Designing a minibinder against a Pseudomonas aeruginosa short chain dehydrogenase

Target sequence: MDMIEADFGRLDCAFNNAGIEIEQDKLADGNEDVFDRIMDVNVKGVWQCMRFEIPLMLKSGGGAIVNTASIAALGAAPKMSIYAASKHAVLGLTRSAAVEYAKKGVRVNAVCPAVIDTDMFRRAAAIEPRKAEFAAALHPVGRIGKAEEIAAAVLYLCSEGAGFTTGIALPVDGGSTCI

Starting binder sequence: PSRTISLRDLASRIIAGEPADLVDEDDIVVVDDDDDDGEEYVARPVIDGGLVYFPLVSDRGRRLVLVVDVAAVPRR

In silico complex, binder last:
Amino acid sequence: MDMIEADFGRLDCAFNNAGIEIEQDKLADGNEDVFDRIMDVNVKGVWQCMRFEIPLMLKSGGGAIVNTASIAALGAAPKMSIYAASKHAVLGLTRSAAVEYAKKGVRVNAVCPAVIDTDMFRRAAAIEPRKAEFAAALHPVGRIGKAEEIAAAVLYLCSEGAGFTTGIALPVDGGSTCI
Amino acid sequence: PSRTISLRDLASRIIAGEPADLVDEDDIVVVDDDDDDGEEYVARPVIDGGLVYFPLVSDRGRRLVLVVDVAAVPRR
Repeated sequence: MDMIEADFGRLDCAFNNAGIEIEQDKLADGNEDVFDRIMDVNVKGVWQCMRFEIPLMLKSGGGAIVNTASIAALGAAPKMSIYAASKHAVLGLTRSAAVEYAKKGVRVNAVCPAVIDTDMFRRAAAIEPRKAEFAAALHPVGRIGKAEEIAAAVLYLCSEGAGFTTGIALPVDGGSTCI
Repeated sequence: PSRTISLRDLASRIIAGEPADLVDEDDIVVVDDDDDDGEEYVARPVIDGGLVYFPLVSDRGRRLVLVVDVAAVPRR
């Protein structure tokens, strides 16, 4: 914290892509250690980032924050109820900060990705090709998303063109949540 | 030769879980090729408290930070 604060002195945009997805249990079968880990990373981690970032943005006369939530923040996630709760909490932090700092020129938004082509996903799909086919079928567009498609949404939300956009939960999900 | 990537490519690698080759670099030149005539940033990753921070400082004083979970970084 102190090293970045000393080096920066101000901040214009932040992208908080912290999160883990380690849950595979129905709610009643959940594990307290998993609960604590998910909440510590996915919720406390985002809160701590914004605690650091917002004061720097106030020094700059404004700024933009983008938090990574999930489509699990917008609905149910069977066998991932703690994860879903954590991502709903990210939206709570996002919306609250957006309202609190809007008049100071700080915008705070979230992206809500569905299944995205990551290094981990690609390794699993190379071993079991049907995993990729199943994941693709979950999206009306017929494929999983690309990391650059999420990056484009993040950069838009950080840009001046998004100057009237704050407090939003933006699905980048190939249509998964609109059906 | 320059170690140059676009701002969009850096964000994409972070989202994809592929920042490991960037974490091993001392300095990385990052270019925002859409506005400000190719505004350049210098990035030096910092690991702190289980997170990897990519602080970006441009030659025009614009400052950005990208944060990723250490679990998303293959080496650490």

All structures and changes in binding described here were computed, and none was confirmed by measurement.

The first design made the swap A16G, which likely weakened binding. Neither it nor the starting binder settled into a reliable pose, so contacts could not explain the result. Position 16 lay in the binder's first helix, which flexible glycine may have supported less well than alanine. The starting binder remained the current lead.

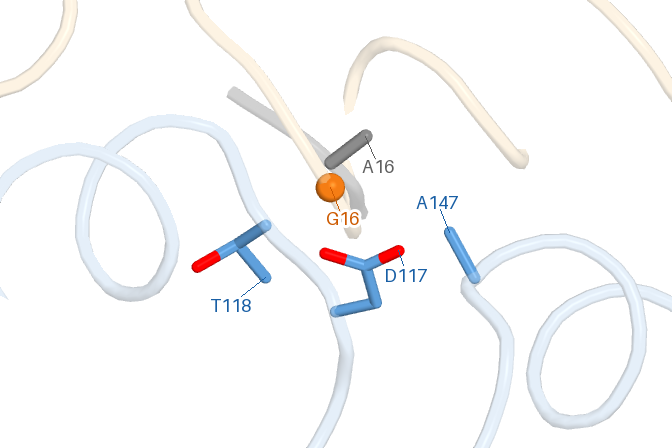
Binder swap A16G near target D117, T118 and A147, with the old side chain gray, the new one orange and target residues blue. In every panel, a dashed line is a polar contact in that particular model; some don't hold up in repeat predictions, and the text doesn't count them.

The next design, R63K+V67I, roughly matched the current lead in predicted binding. Both swaps were conservative changes in the binder's fifth strand, one preserving a positive charge and the other a branched hydrophobic side chain. The pose stayed uncertain, and neither was kept.

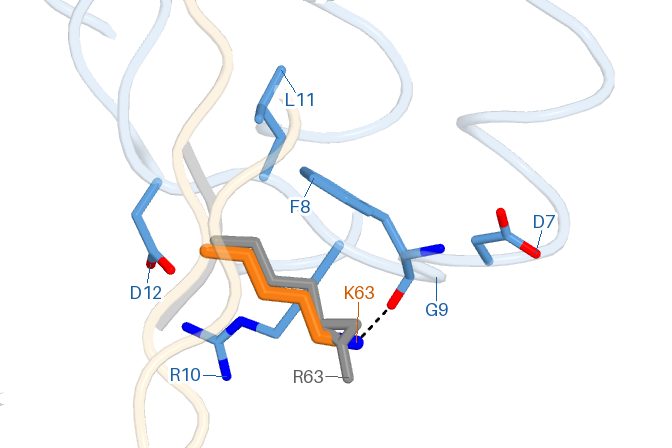
Binder swap R63K beside target residues D7 to D12.

With I14Y+A16S, the binder was predicted to bind less readily. The swaps put an aromatic ring and a small polar side chain into the first helix. With no dependable pose to inspect, the loss could not be traced to either, and both were dropped.

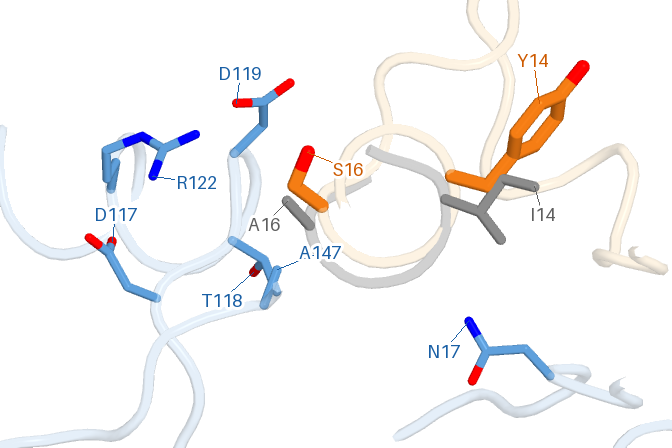
Binder swaps I14Y+A16S near target N17, D119 and A147.

The binder bearing E18Y was predicted to outperform the current lead. A pose now emerged, although the new tyrosine, in a loop after the first helix, made no consistent contact with the target. Removing a negative charge or changing the loop's shape may have helped, but the contacts did not show why. This design became the current lead.

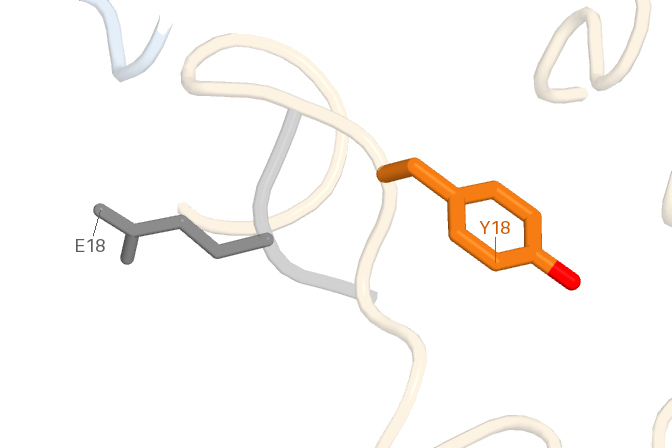
Binder swap E18Y with the two binders superposed and no target residue near enough to draw.

For predicted binding, L66F+D69S was beneficial. In the fifth strand, binder F66 rested against target F15 as leucine had, now pairing two aromatic rings. Binder D69 had lain against target A18 and V41, while the smaller, uncharged serine kept the A18 contact and hydrogen bonded to the backbone of target G19. Elsewhere, the backbone of binder G61 gained a hydrogen bond to target R10, and binder R63 lost one to the backbone of target F8. Taking a charge away from nonpolar neighbors plausibly helped, though neither swap was isolated. Both were carried forward.

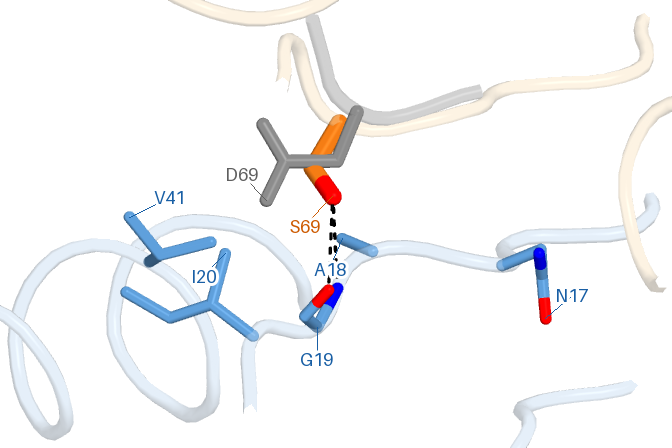
Binder swap D69S beside target N17, A18, G19, I20 and V41.

Carrying V57S+A71E, the binder formed a stronger predicted interaction than the current lead. Binder V57, in the fourth strand, had leaned on target F8, which serine only grazed. Loop position 71 had no lasting target contact before or after. The contacts did not account for the gain, but the pair joined the current lead.

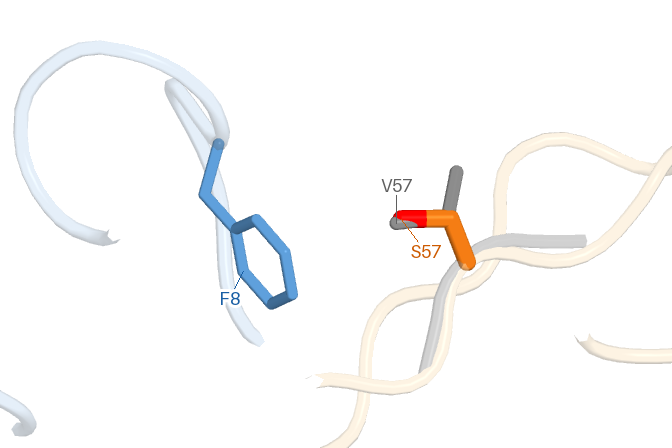
Binder swap V57S next to target F8.

The swaps F66Y+A72Y likely made binding much worse. Binder F66 had sat firmly against target F15, whereas tyrosine only brushed C13 and F15. In the binder's loop, position 72 lost its faint contact with target R37, and binder S12 also parted from target A147. The added hydroxyl or the bulkier loop may have shifted the binder, but their effects could not be separated. Both were discarded.

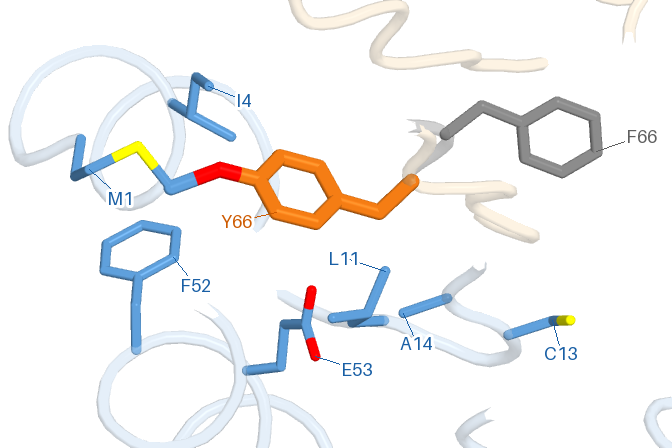
Binder swap F66Y among target residues including L11, C13, A14 and F52.

The design D48R+G50N+P55L ranked above the current lead in predicted binding. Binder positions 48, in the third strand, and 50, in the following loop, had made no stable target contacts. Now R48 reached target M1, while N50 hydrogen bonded to target D40 and touched V41. In the fourth strand, L55 met target I4 and F8 as proline had, but leucine suits a strand better and offers a longer hydrophobic side chain. Binder A11 and V46 gained contacts with target F15 and I4, respectively, and binder Y53 exchanged target I4 for C49. The broader interface probably helped, and all three swaps were adopted together.

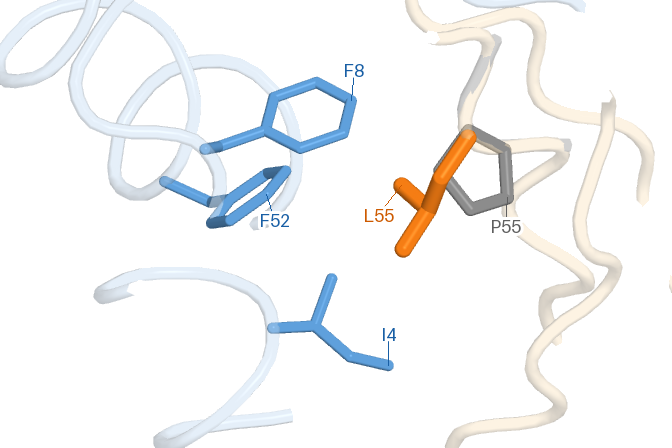
Binder swap P55L beside target I4, F8 and F52.

With A11R+L55V+G61E, the binder was expected to bind far less readily, and it no longer had a reliable pose. Binder A11 had nestled against target F15 and A151, a nonpolar spot that seemed ill suited to a long, charged arginine. Valine shortened the side chain that had met target I4 and F8, and glutamate replaced the glycine whose backbone bonded to target R10. Any of these could have contributed, and the current lead stood.

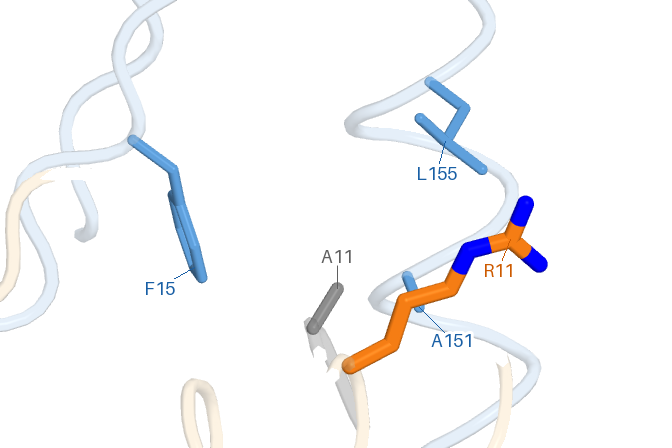
Binder swap A11R near target F15, A151 and L155.

The binder bearing Y18S underperformed the current lead in the predictions. Tyrosine and serine both merely skimmed target D119, but binder A11 lost contact with target F15. Since tyrosine had also bettered glutamate here, removing a charge was probably not its whole benefit. The ring may have helped indirectly, and Y18 was retained.

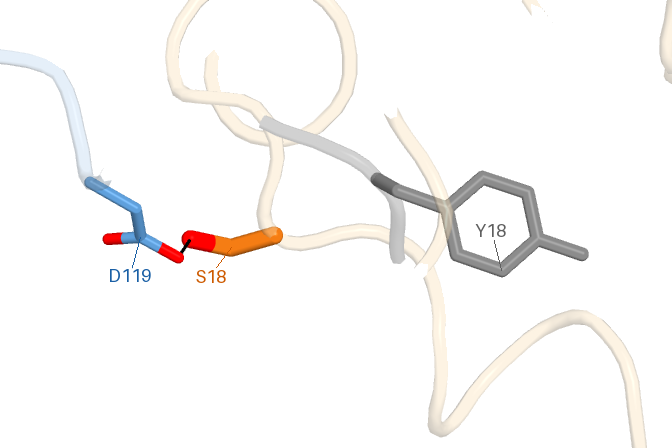
Binder swap Y18S near target D119, with the two binders superposed.

For predicted binding, R8I+A72N was about neutral. In the first helix, binder R8 had lain along target L155, and isoleucine touched both L155 and A152. Binder position 72 gave up a slight contact with target I20. The contact between binder A11 and target F15 vanished again, so its loss did not always signal weaker predicted binding. Neither swap was kept.

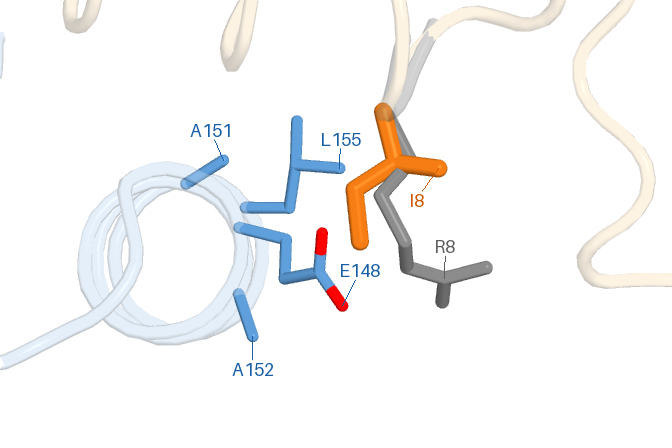
Binder swap R8I near target E148, A151, A152 and L155.

Carrying F66Y+S69A, the binder formed a predicted interaction about as strong as that of the current lead. This time binder Y66 stayed against target F15. Binder A69 lost serine's hydrogen bond to target G19 and only lightly touched N17 to I20 and V41. That bond therefore appeared dispensable in this combination. The tolerated tyrosine also cast suspicion on A72Y in the earlier pair, although the rest of the binder had since changed. The current lead was unchanged.

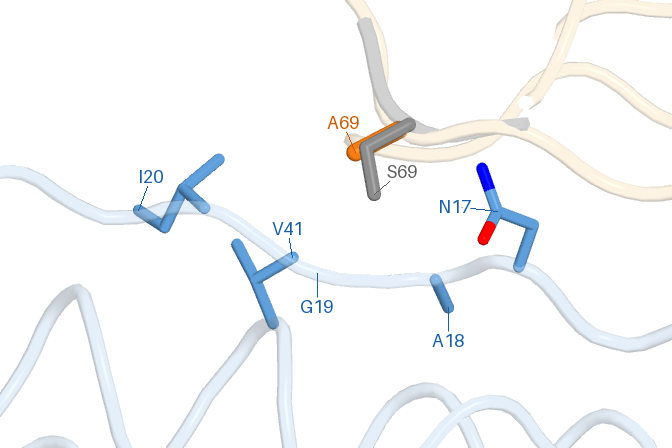
Binder swap S69A beside target N17, A18, G19, I20 and V41.

The design A16R+R63P likely bound much worse. Binder R16 preserved alanine's backbone hydrogen bond with target D119 and added a salt bridge to E148, but came close to the like charge of target R122. Binder R63 had contacted target F8, R10 and L11 and hydrogen bonded through its backbone to D12, whereas proline kept only the R10 contact. Proline has no backbone amide hydrogen to donate, so disrupted strand pairing was a plausible cause. Binder S69 gained a backbone bond with target A18, but binder A11, N50 and L51 lost their links to target F15, D40 and G45, respectively. The pair was rejected.

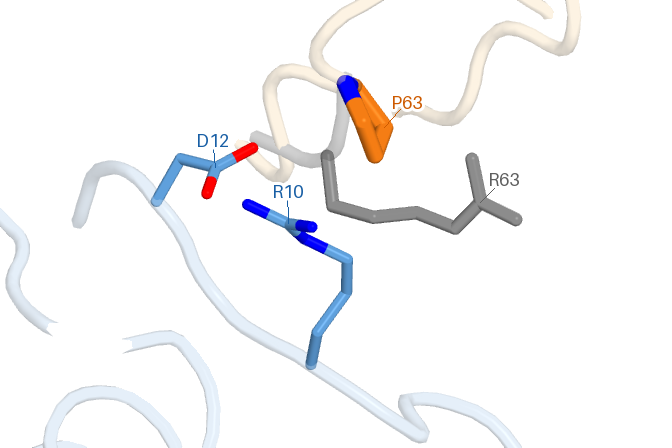
Binder swap R63P near target R10 and D12, with the two binders superposed.

The set Y18F+L64E+S69G fell far below the current lead in predicted binding, leaving no trustworthy pose. Binder Y18, which had grazed target D119, lost only its hydroxyl. The fifth strand changed more, as a charge replaced the leucine lying against target C13 and flexible glycine replaced the serine bonded to target G19. These strand swaps seemed the likelier causes, but none of the three was isolated or kept.

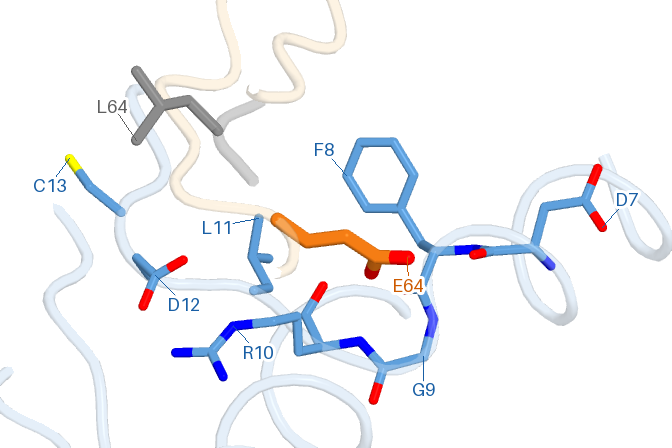
Binder swap L64E beside target residues D7 to C13, with the two binders superposed.

With G17A+L55Y, the binder was predicted to bind less readily. Binder A17 pressed closer to target D119 than the loop glycine had. Binder Y55 retained target I4 and F8 and added a hydrogen bond to E5. Nearby, binder R48 left target M1 for a salt bridge with E5, and binder R44 met target I4 as V46 lost it. Binder A11 also lost target F15. The new polar contacts may not have repaid the rearranged packing, or the loop may have needed glycine. Both swaps were set aside.

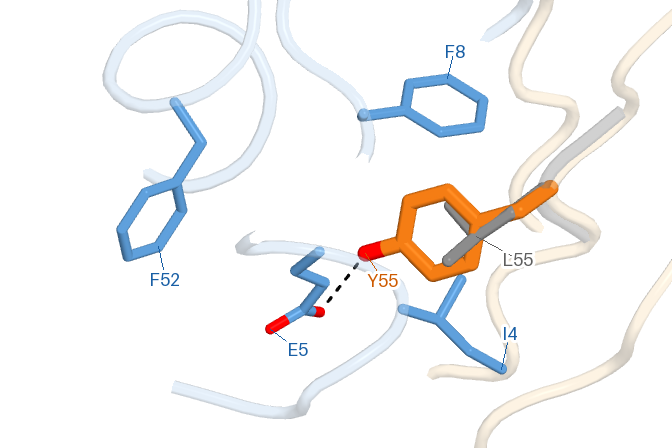
Binder swap L55Y near target I4, E5, F8 and F52.

The binder bearing S12T+F66L+S69D was predicted to underperform the current lead. Binder T12 added target E148 to serine's contact with A147, and binder L66 still met target F15. Binder D69 lost the hydrogen bond to target G19 and made only glancing contacts around it. Binder A11 came away from target F15 and A151, and V46 from target I4. Two swaps undid the favorable L66F+D69S pair, which fitted the decline, though S12T could have contributed. None was retained.

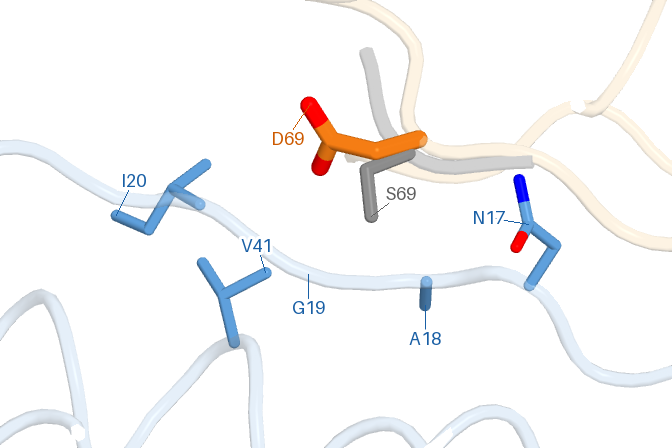
Binder swap S69D beside target N17, A18, G19, I20 and V41.

For predicted binding, Y18R+L64F was very harmful. Binder R18 formed a salt bridge with target D119, which tyrosine had only brushed. Binder F64 touched target D12 as well as leucine's partner C13, and binder R63 gained a backbone bond with C13. However, binder A11, V46 and N50 lost their contacts with target F15, I4 and D40, respectively. The larger ring or the altered loop may have unseated the wider interface, and the current lead was kept.

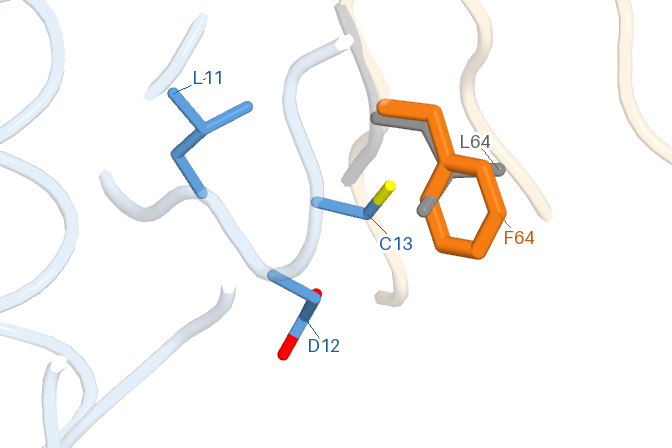
Binder swap L64F next to target L11, D12 and C13.

Carrying I14R+I15L+S69N, the binder had a far weaker predicted interaction than the current lead and no dependable pose. Binder I14 had rested against target N17 and bonded to it through the backbone, while I15 had fitted among target F15, A147, I150 and A151. Adding a charge and changing the branching may have spoiled the helix's fit. Asparagine also enlarged binder position 69 beside target G19, so the cause stayed unresolved. All three were dropped.

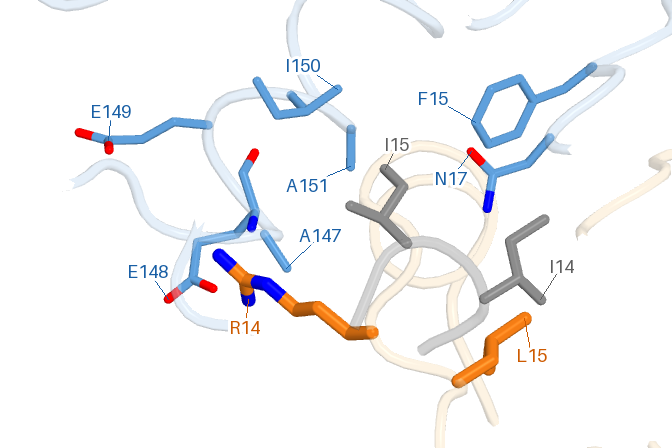
Binder swaps I14R+I15L near target F15, N17, A147, I150 and A151, with the two binders superposed.

The best design overall carried E18Y+D48R+G50N+P55L+V57S+L66F+D69S+A71E. It was predicted to bind far better than the starting binder, with a confidently modelled interface.

Final binder sequence: PSRTISLRDLASRIIAGYPADLVDEDDIVVVDDDDDDGEEYVARPVIRGNLVYFLLSSDRGRRLVFVVSVEAVPRR

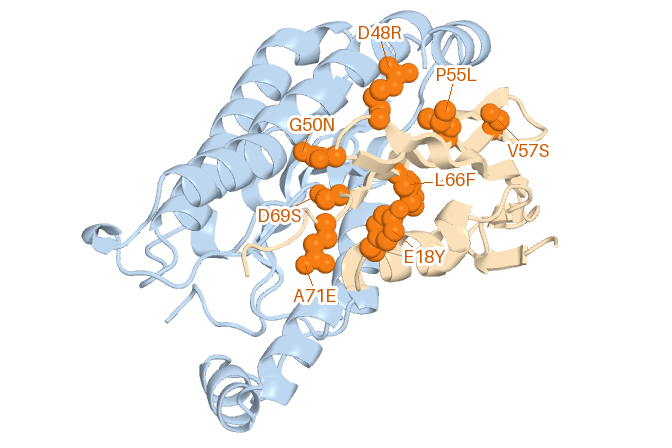
The whole final complex, with the target pale blue, the binder pale orange and side chains that differ from the start as orange spheres.

Taken together, the predictions favored a binder whose fifth strand paired with the target's backbone, through R63 with target D12, V65 with C13 and F15, and V67 with F15 and N17. Along that strand they favored leucine at 64 against target C13, an aromatic ring at 66 against target F15, and a small uncharged serine or alanine at 69 near target G19.

Nonpolar packing flanked the strand. In the binder's helix, a small A11 and a branched I15 met the target patch around F15 and A151, while the backbones of I14 and A16 bonded to target N17 and D119. Binder V46, L51, Y53 and L55 covered target I4, F8, G45, C49 and F52, with R48 reaching target M1 and polar N50 bonding to target D40. Tyrosine was preferred at binder position 18 despite little direct contact.

The predictions disfavored designs with proline at binder position 63, charges at 11, 14 or 64, a bulky ring at 64, or aspartate at 69. These warnings came from combined swaps and so remained inferences. New salt bridges did not rescue designs that lost contacts elsewhere, and the predictions favored preserving strand pairing and close nonpolar fit over adding them.